# Editing a helical minibinder against a Caenorhabditis brenneri PAZ domain-containing protein

Target sequence: MEIVRLLDGLKDTYGPLNLTNKYILDVNRALEDLGELRIFHKADGRIETGRIQLSFFDSSRHLGRRHGRMEVLKWYMERGIHLRRPYDRLVYVEGPYRRVYAVEQILII

Starting binder, 78 residues: MTVKELEAEIKALTKYVNSGKLSQTQVKQLIWVMNNFQEVQDDVYAGMNGEDDDPEIVEEGKAKMEKLIEQAKAILAQ

Predicted starting complex, target first:
């Protein structure tokens, strides 16, 4: 429902989501306490369920293998989506696929 | 060991990084381990999902995960 507000609350506690690696572990522990969440990915309408975690990588560095080793940032741009915060850490969903997403592109439903 | 078991072990080890009981060197080393573990996870999951079906990459990745876990344990034991 309000993924952006949840993650904004974490930003208010820990700072911007381009966090030092040390703070990522604290944020991920807090995210683990939420358990499995159902998420909606705005860019392609994908719905999946799982625990969400911050990645150590941002959209300008991560080469998504399922995207033909394309930067996540470029994947969004090819679909007409210009990330507002391309250097924030990505989120991934635990599970059989371990998909990665830009934080601004996911909603908890 | 399964990928899930390897992931559970590295998660348990992350509890110690922000404990305040480790040296700065140990903290930096553990974060390096975690970063590399995540890179290996990317390869392993790509190999498992069938689009790039490559069981050799999965087995190599699991071996790398095991080594990273051993390194983390050694760092914590110091």
């Amino acid at each position: 429902m309000e993924i952006v507000r949840l993650l904004d609350g974490l930003k208010d506690t820990y700072g911007p989501l381009n966090l030092t690696n040390k703070y990522i572990l604290d944020v991920n522990r807090a995210l683990e306490d939420l358990g499995e969440l159902r998420i909606f990915h705005k860019a392609d309408g994908r719905i999946e369920t799982g625990r969400i975690q911050l990645s150590f990588f941002d959209s300008s560095r991560h080469l998504g293998r399922r995207h033909g080793r394309m930067e996540v940032l470029k994947w969004y741009m090819e679909r007409g989506i210009h990330l507002r915060r391309p250097y924030d850490r990505l989120v991934y969903v635990e599970g059989p696929y371990r998909r990665v997403y830009a934080v601004e592109q996911i909603l908890i439903i | 060991m399964t990928v899930k078991e390897l992931e559970a072990e590295i998660k348990a080890l992350t509890k110690y990084v922000n404990s305040g009981k480790l040296s700065q060197t140990q903290v930096k080393q553990l974060i390096w381990v975690m970063n590399n573990f995540q890179e290996v996870q990317d390869d392993v999951y790509a190999g498992m999902n069938g689009e790039d079906d490559d069981p050799e990459i999965v087995e190599e990745g699991k071996a790398k995960m095991e080594k990273l876990i051993e390194q983390a344990k050694a760092i914590l034991a110091q």

The site spans a helical patch of the target (N21 to E32) and loops bearing F56, F57, several arginines and the P96–R98 segment. Binder helix 1 lies against the helical patch, while helix 2 runs from there across the loops. All structures, and all judgments of whether binding rises, falls or holds, come from computation rather than experiment. Each step modifies the template, the best design so far.

## Step 1: K11E + T14I

In binder helix 1, K11 forms a salt bridge with target E32 and sits near target R51, while T14 has no stable partner. Predicted affinity is lower, and the template stays. The variant cannot be placed reliably on the target. Repulsion between the new glutamate and E32 is plausible, but T14I may also contribute.

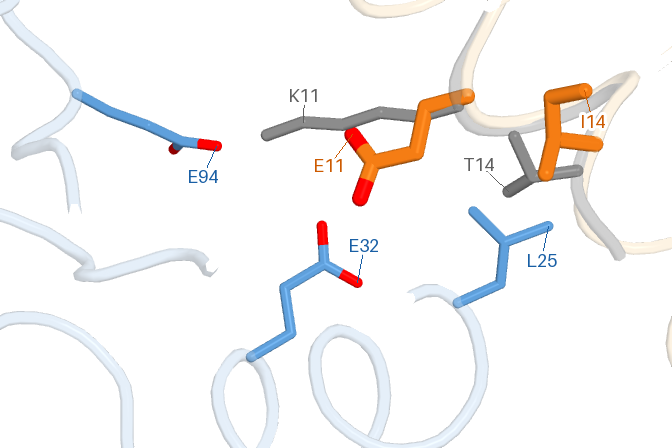
K11E + T14I, overlaid on the template's pose near target L25, E32 and E94, with old side chains gray, new ones orange and target residues blue. In every panel, a dashed line is a polar contact in that particular model; some don't hold up in repeat predictions, and the text doesn't count them.

## Step 2: N18Y + D42S + Y45D

Binder N18, in helix 1, hydrogen-bonds to target D26 and the K22 backbone. In helix 2, D42 engages target H62 and R98, and Y45 rests on P96–R98. The combination has far lower predicted affinity and is dropped. Its binding mode is uncertain; losing both a salt bridge to R98 and the neighboring aromatic cover may explain the decline.

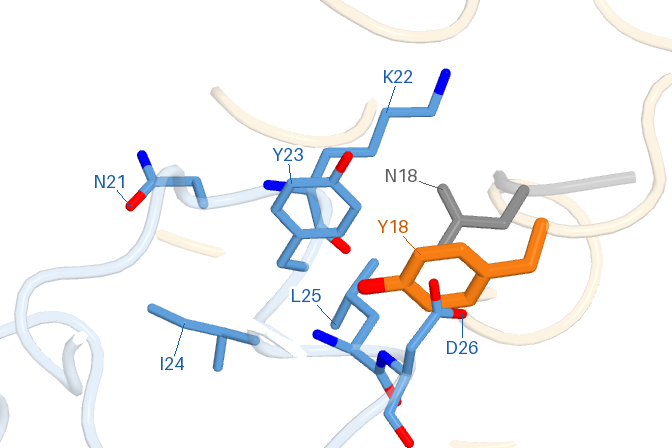
N18Y, overlaid on the template's pose, beside target N21 through D26.

## Step 3: N35A + Q41D

On binder helix 2, N35 only grazes target N21, F56 and F57, whereas Q41 lies along target R98 and hydrogen-bonds to it. Predicted affinity comes out lower, so neither edit is kept. No dependable complex emerges. Q41 has more to lose, but this pair cannot separate the effects.

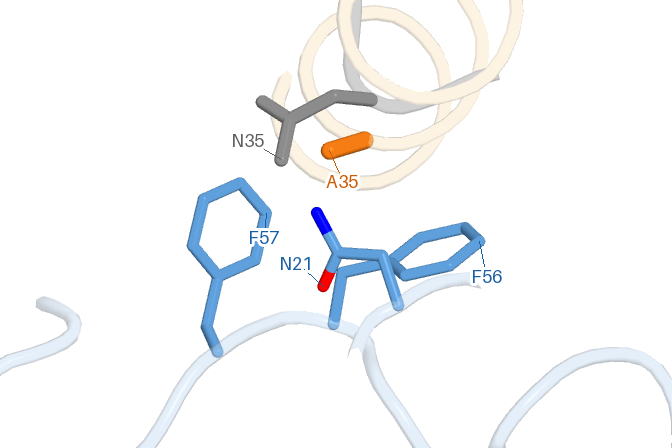
N35A beside target N21, F56 and F57.

## Step 4: Q38F + D43E + Y45E

Binder Q38, midway along helix 2, nestles against target S55–F57, hydrogen-bonding to S55 and the F56 backbone. D43 pairs with target R65, and Y45 covers P96–R98. The template is retained, as predicted affinity is far lower. The variant's position is unresolved. Phenylalanine cannot make the glutamine's hydrogen bonds and glutamate lacks the tyrosine's flat face, so either could be responsible.

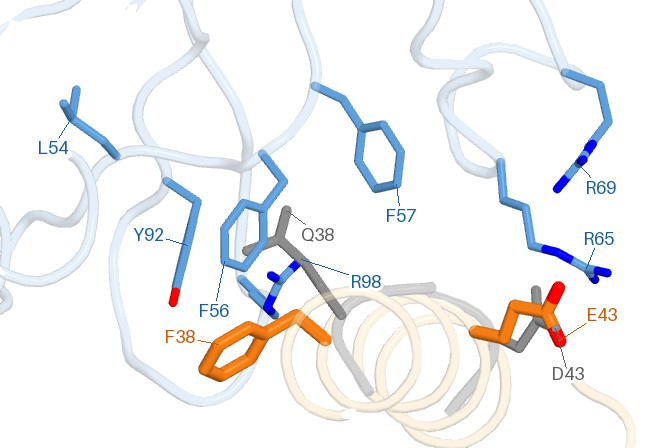
Q38F + D43E, overlaid on the template's pose, among target F56, F57, R65 and R98.

## Step 5: Q41D

This step changes only binder Q41, the hydrogen-bonding partner of target R98. Predicted affinity is again lower, and the edit is rejected. The model offers no trustworthy placement. Although an acid should complement arginine, aspartate may be too short to reproduce the glutamine's contact. This edit alone could account for step 3.

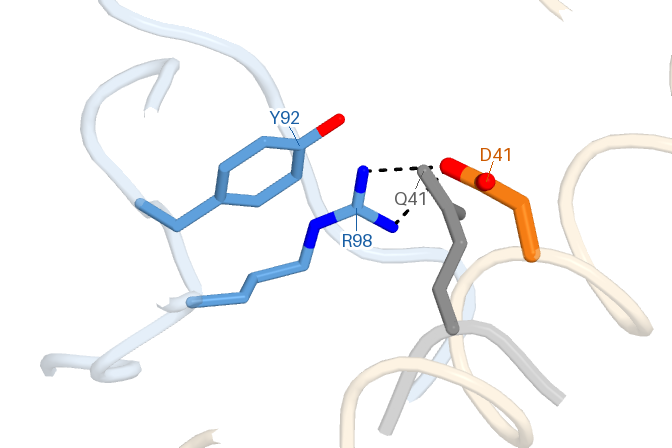
Q41D near target Y92 and R98.

## Step 6: K11Y + V17Q + D43E

Binder K11 and D43 form salt bridges with target E32 and R65, respectively, and V17 in helix 1 touches target L25. Predicted affinity is essentially unchanged, and the template stands. Y11 merely brushes E32 and Q53, and E43 has no lasting partner. Q17, however, keeps L25 and hydrogen-bonds to D26, while binder I31 gains contact with L25 and F56. Gains may offset losses; in this combination, both salt bridges are dispensable.

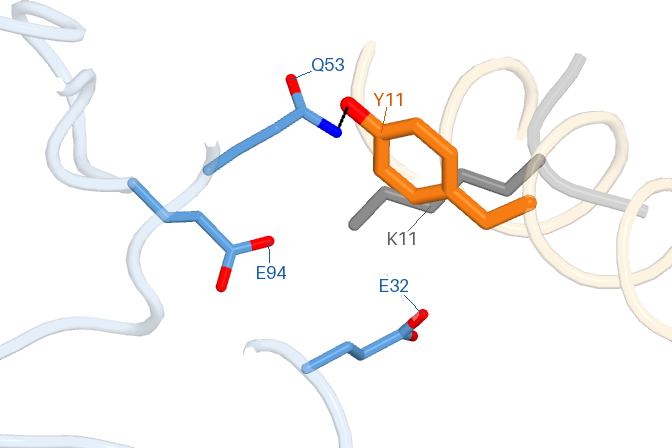
K11Y near target E32, Q53 and E94.

## Step 7: Q41Y

Tyrosine replaces the binder glutamine that lies along target R98. The result is lower predicted affinity, and Q41 remains. The complex is not modelled with confidence. Together with Q41D, this suggests that the position suits glutamine's reach and flexible amide better than a short acid or a bulky ring.

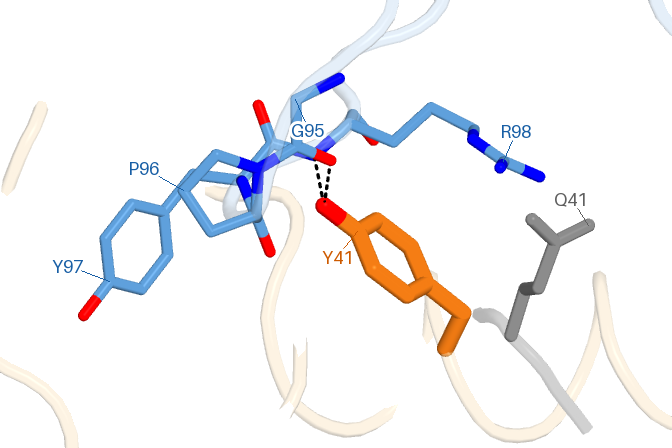
Q41Y beside target G95, P96, Y97 and R98.

## Step 8: M34L

Binder M34, in helix 2, sits against target L25 and F56. With leucine, predicted affinity holds about level, and the edit is not adopted. L34 reaches the same residues, so either hydrophobic side chain appears adequate for this nonpolar patch.

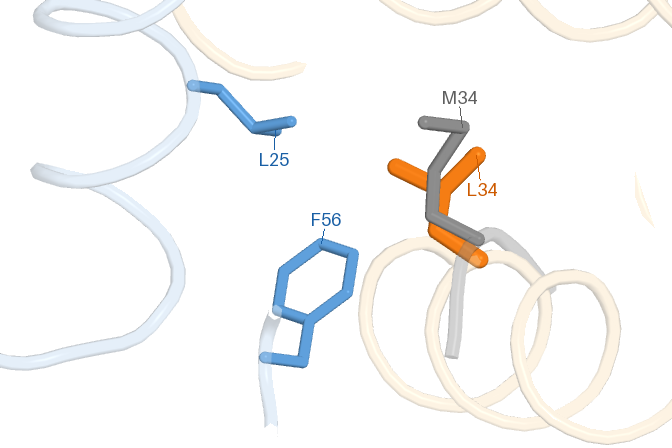
M34L with target L25 and F56.

## Step 9: E7D + Q38E

Binder E7, in helix 1, has no persistent target contact; Q38 hydrogen-bonds to target S55 and the F56 backbone. Predicted affinity is far higher, and this variant becomes the template.

D7 also stays clear of the target. E38 preserves both hydrogen bonds while adding negative charge to an arginine-rich region. Elsewhere, binder E51 gains a salt bridge with target R66, and binder I57 meets R65. Charge complementarity at position 38 is the likeliest explanation, although neither edit is tested alone.

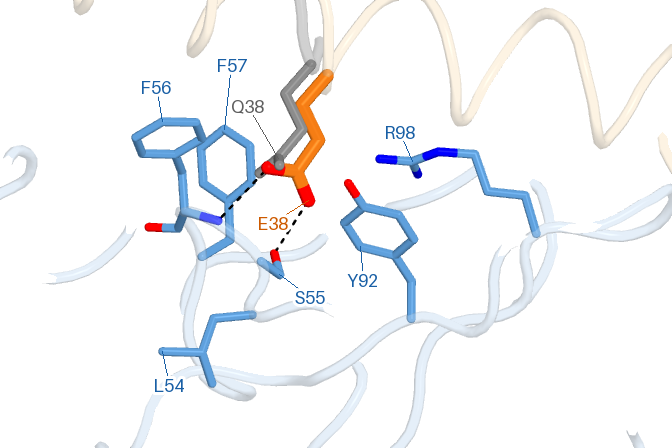
Q38E beside target S55, F56, F57 and R98.

## Step 10: K11I + K15Y + N18K

On binder helix 1, K11 now pairs with target E32 and E94, K15 skims R29, and N18 hydrogen-bonds to D26 and the K22 backbone. All three edits are discarded, with predicted affinity far lower. No clear binding mode results. Isoleucine cannot pair with the acids, and K18 may be repelled by target K22 and R29, but the individual costs are unknown.

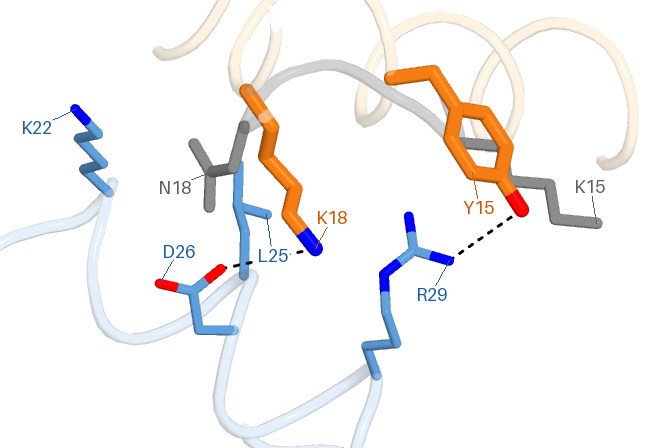
N18K and K15Y near target K22, L25, D26 and R29.

## Step 11: Q41D + Y45W + D52I

Binder Q41 contacts target R98, Y45 covers P96–R98 and makes a backbone hydrogen bond with R66, and loop residue D52 pairs with R65. Predicted affinity is far lower, leaving the template in place. The variant has no reliable docked structure. Q41D is already unfavorable alone; removing the D52 charge or enlarging the ring at position 45 may add to the loss.

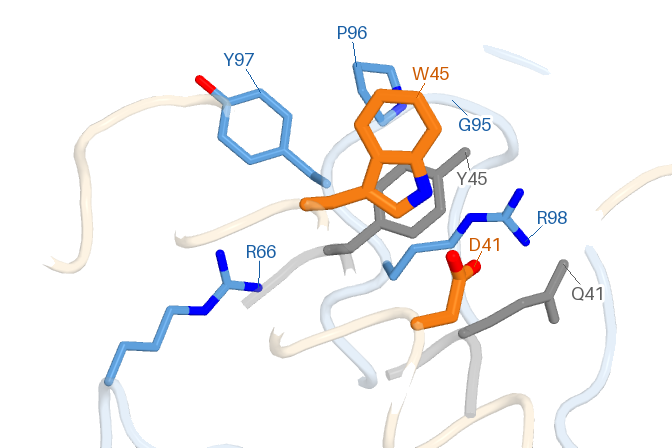
Y45W and Q41D near target R66 and G95 through R98.

## Step 12: K11Q + K15H

Binder K11 bridges target E32 and E94, and K15 lies at the fringe of R29. Replacing both gives far lower predicted affinity, and the lysines stay. The placement is uncertain. Lost attraction to the acids may matter, but K11Y was tolerated in step 6, so any dependence on this charge seems to vary with the template or the accompanying edits.

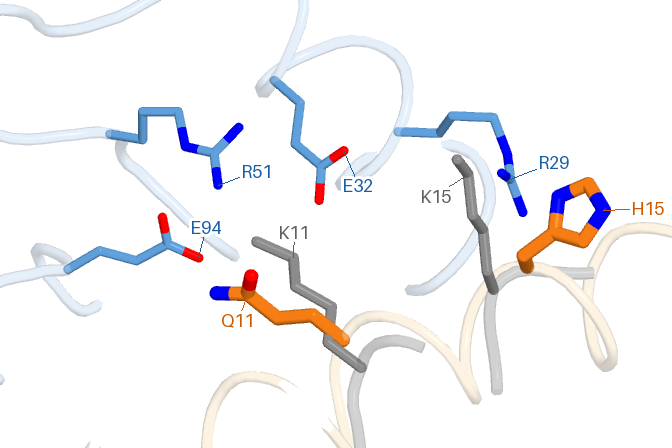
K11Q + K15H, overlaid on the template's pose, near target R29, E32, R51 and E94.

## Step 13: N49R

Binder N49, late in helix 2, touches target Y97 and hydrogen-bonds to the P96 backbone. Predicted affinity is higher, and N49R is carried forward. R49 hydrogen-bonds to the Y97 backbone and extends along Y97 and R99. Its longer reach apparently outweighs the like charge of R99 and the loss of the binder-to-target links N18–D26 and E51–R66.

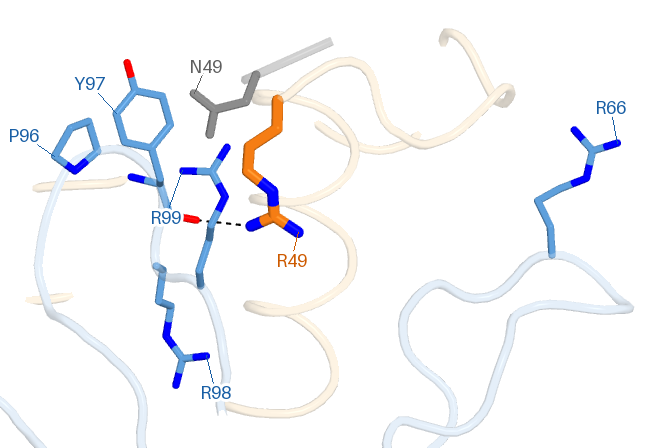
N49R near target R66 and P96 through R99.

## Step 14: N35I

Binder N35 now leans on target F56. Isoleucine leaves predicted affinity about the same, so the template is unchanged. I35 reaches F57 as well, and binder N18 recovers its hydrogen bonds to target K22 and D26. These contacts do not explain the absence of a gain.

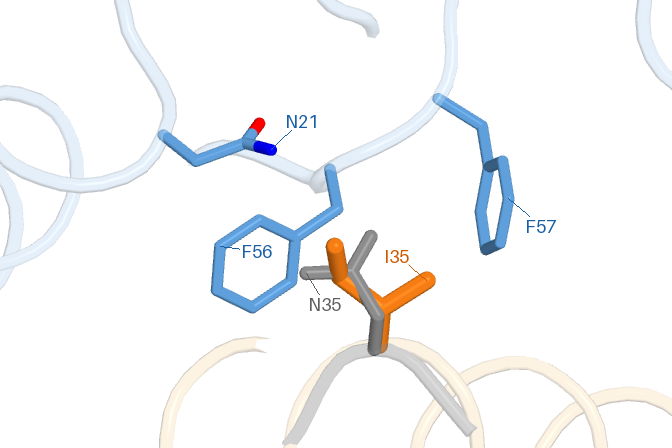
N35I beside target N21, F56 and F57.

## Step 15: N18F + K28E + N35I

In the template, binder N18 only lightly meets target L25, D26 and R29, K28 in helix 2 has no steady partner, and N35 touches target F56. The trio yields higher predicted affinity and forms the new template.

F18 lies across K22, L25, D26 and R29, and I35 contacts N21, F56 and F57. Binder T14 and V17 also gain contact with target R29 and K22, respectively. Since N35I alone is neutral and E28 makes no stable contact, the ring's burial against leucine and the aliphatic stems of K22 and R29 is the probable source. A charge effect from K28E or cooperation among the edits remains possible. The similar N18Y in step 2 came with other edits that may have masked its effect.

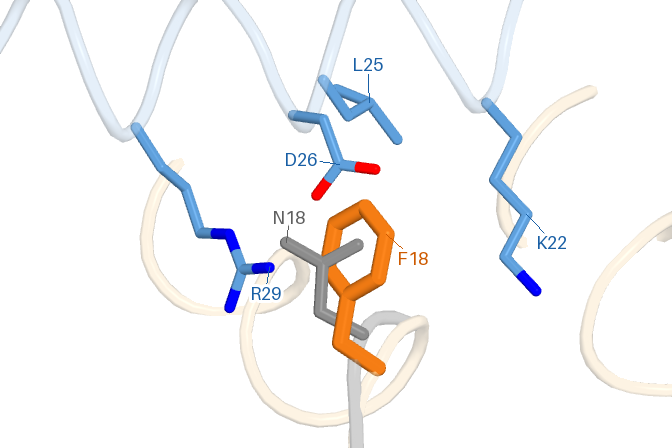
N18F against target K22, L25, D26 and R29.

## Step 16: E38F + I57V

Binder E38 hydrogen-bonds to target S55 and the F56 backbone, and now forms salt bridges with R61 and R98. I57, in helix 3, touches target R65. Predicted affinity is far lower, and both edits are rejected. The variant lacks a credible pose. As in step 4, phenylalanine removes the polar interactions at position 38, probably the main cost, though I57V is not tested separately.

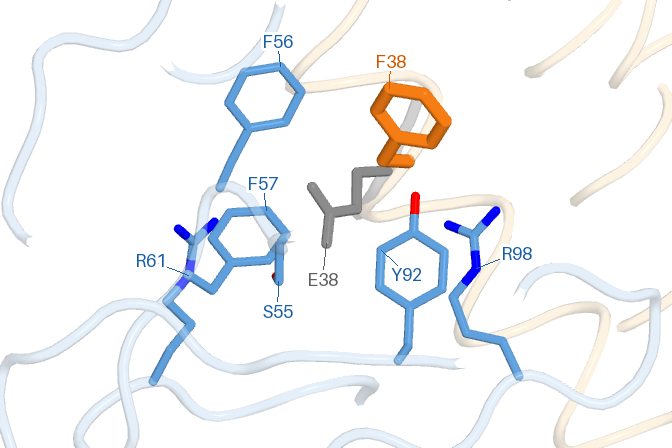
E38F among target S55, F56, F57, R61, Y92 and R98.

## The final design and what the target favors

The best design comes from step 15 and carries E7D + N18F + K28E + N35I + Q38E + N49R. Its interface is modelled confidently, and its predicted affinity is far higher than that of the starting binder.

Final sequence: MTVKELDAEIKALTKYVFSGKLSQTQVEQLIWVMINFEEVQDDVYAGMRGEDDDPEIVEEGKAKMEKLIEQAKAILAQ

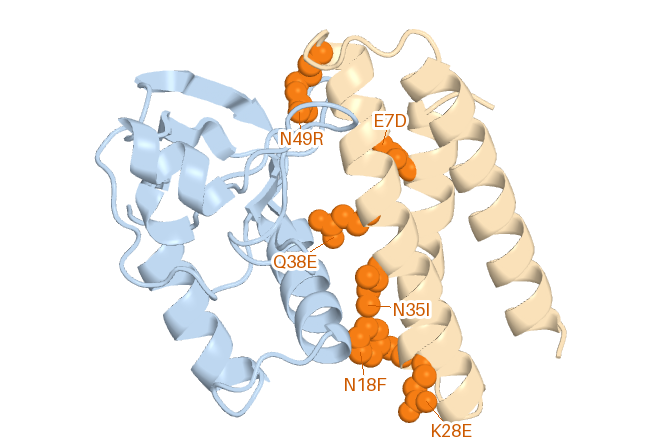
The final complex, with the target pale blue, the binder pale orange and side chains that differ from the start as orange spheres.

The predictions favor an acidic binder surface facing the target's arginines. At its center, glutamate at binder position 38 joins S55 and the F56 backbone to R61 and R98. Binder D42 also engages those arginines, D43 and D52 meet R65, and D54 pairs with R66. Along target P96–R99, the favored set is glutamine at 41, tyrosine at 45 and a long arginine at 49, although Y45 is only ever replaced alongside other edits.

Around target L25, F56 and F57, the models favor nonpolar side chains: phenylalanine at binder position 18, methionine or leucine at 34, and isoleucine at 35, which is neutral alone. Lysine at 11, facing target E32 and E94, is the safer choice, though not always required.

The predictions argue against aspartate or tyrosine at 41. On the weaker evidence of combined edits, they also disfavor phenylalanine at 38, an acid at 11 or 45, and removing both helix 1 lysines at 11 and 15.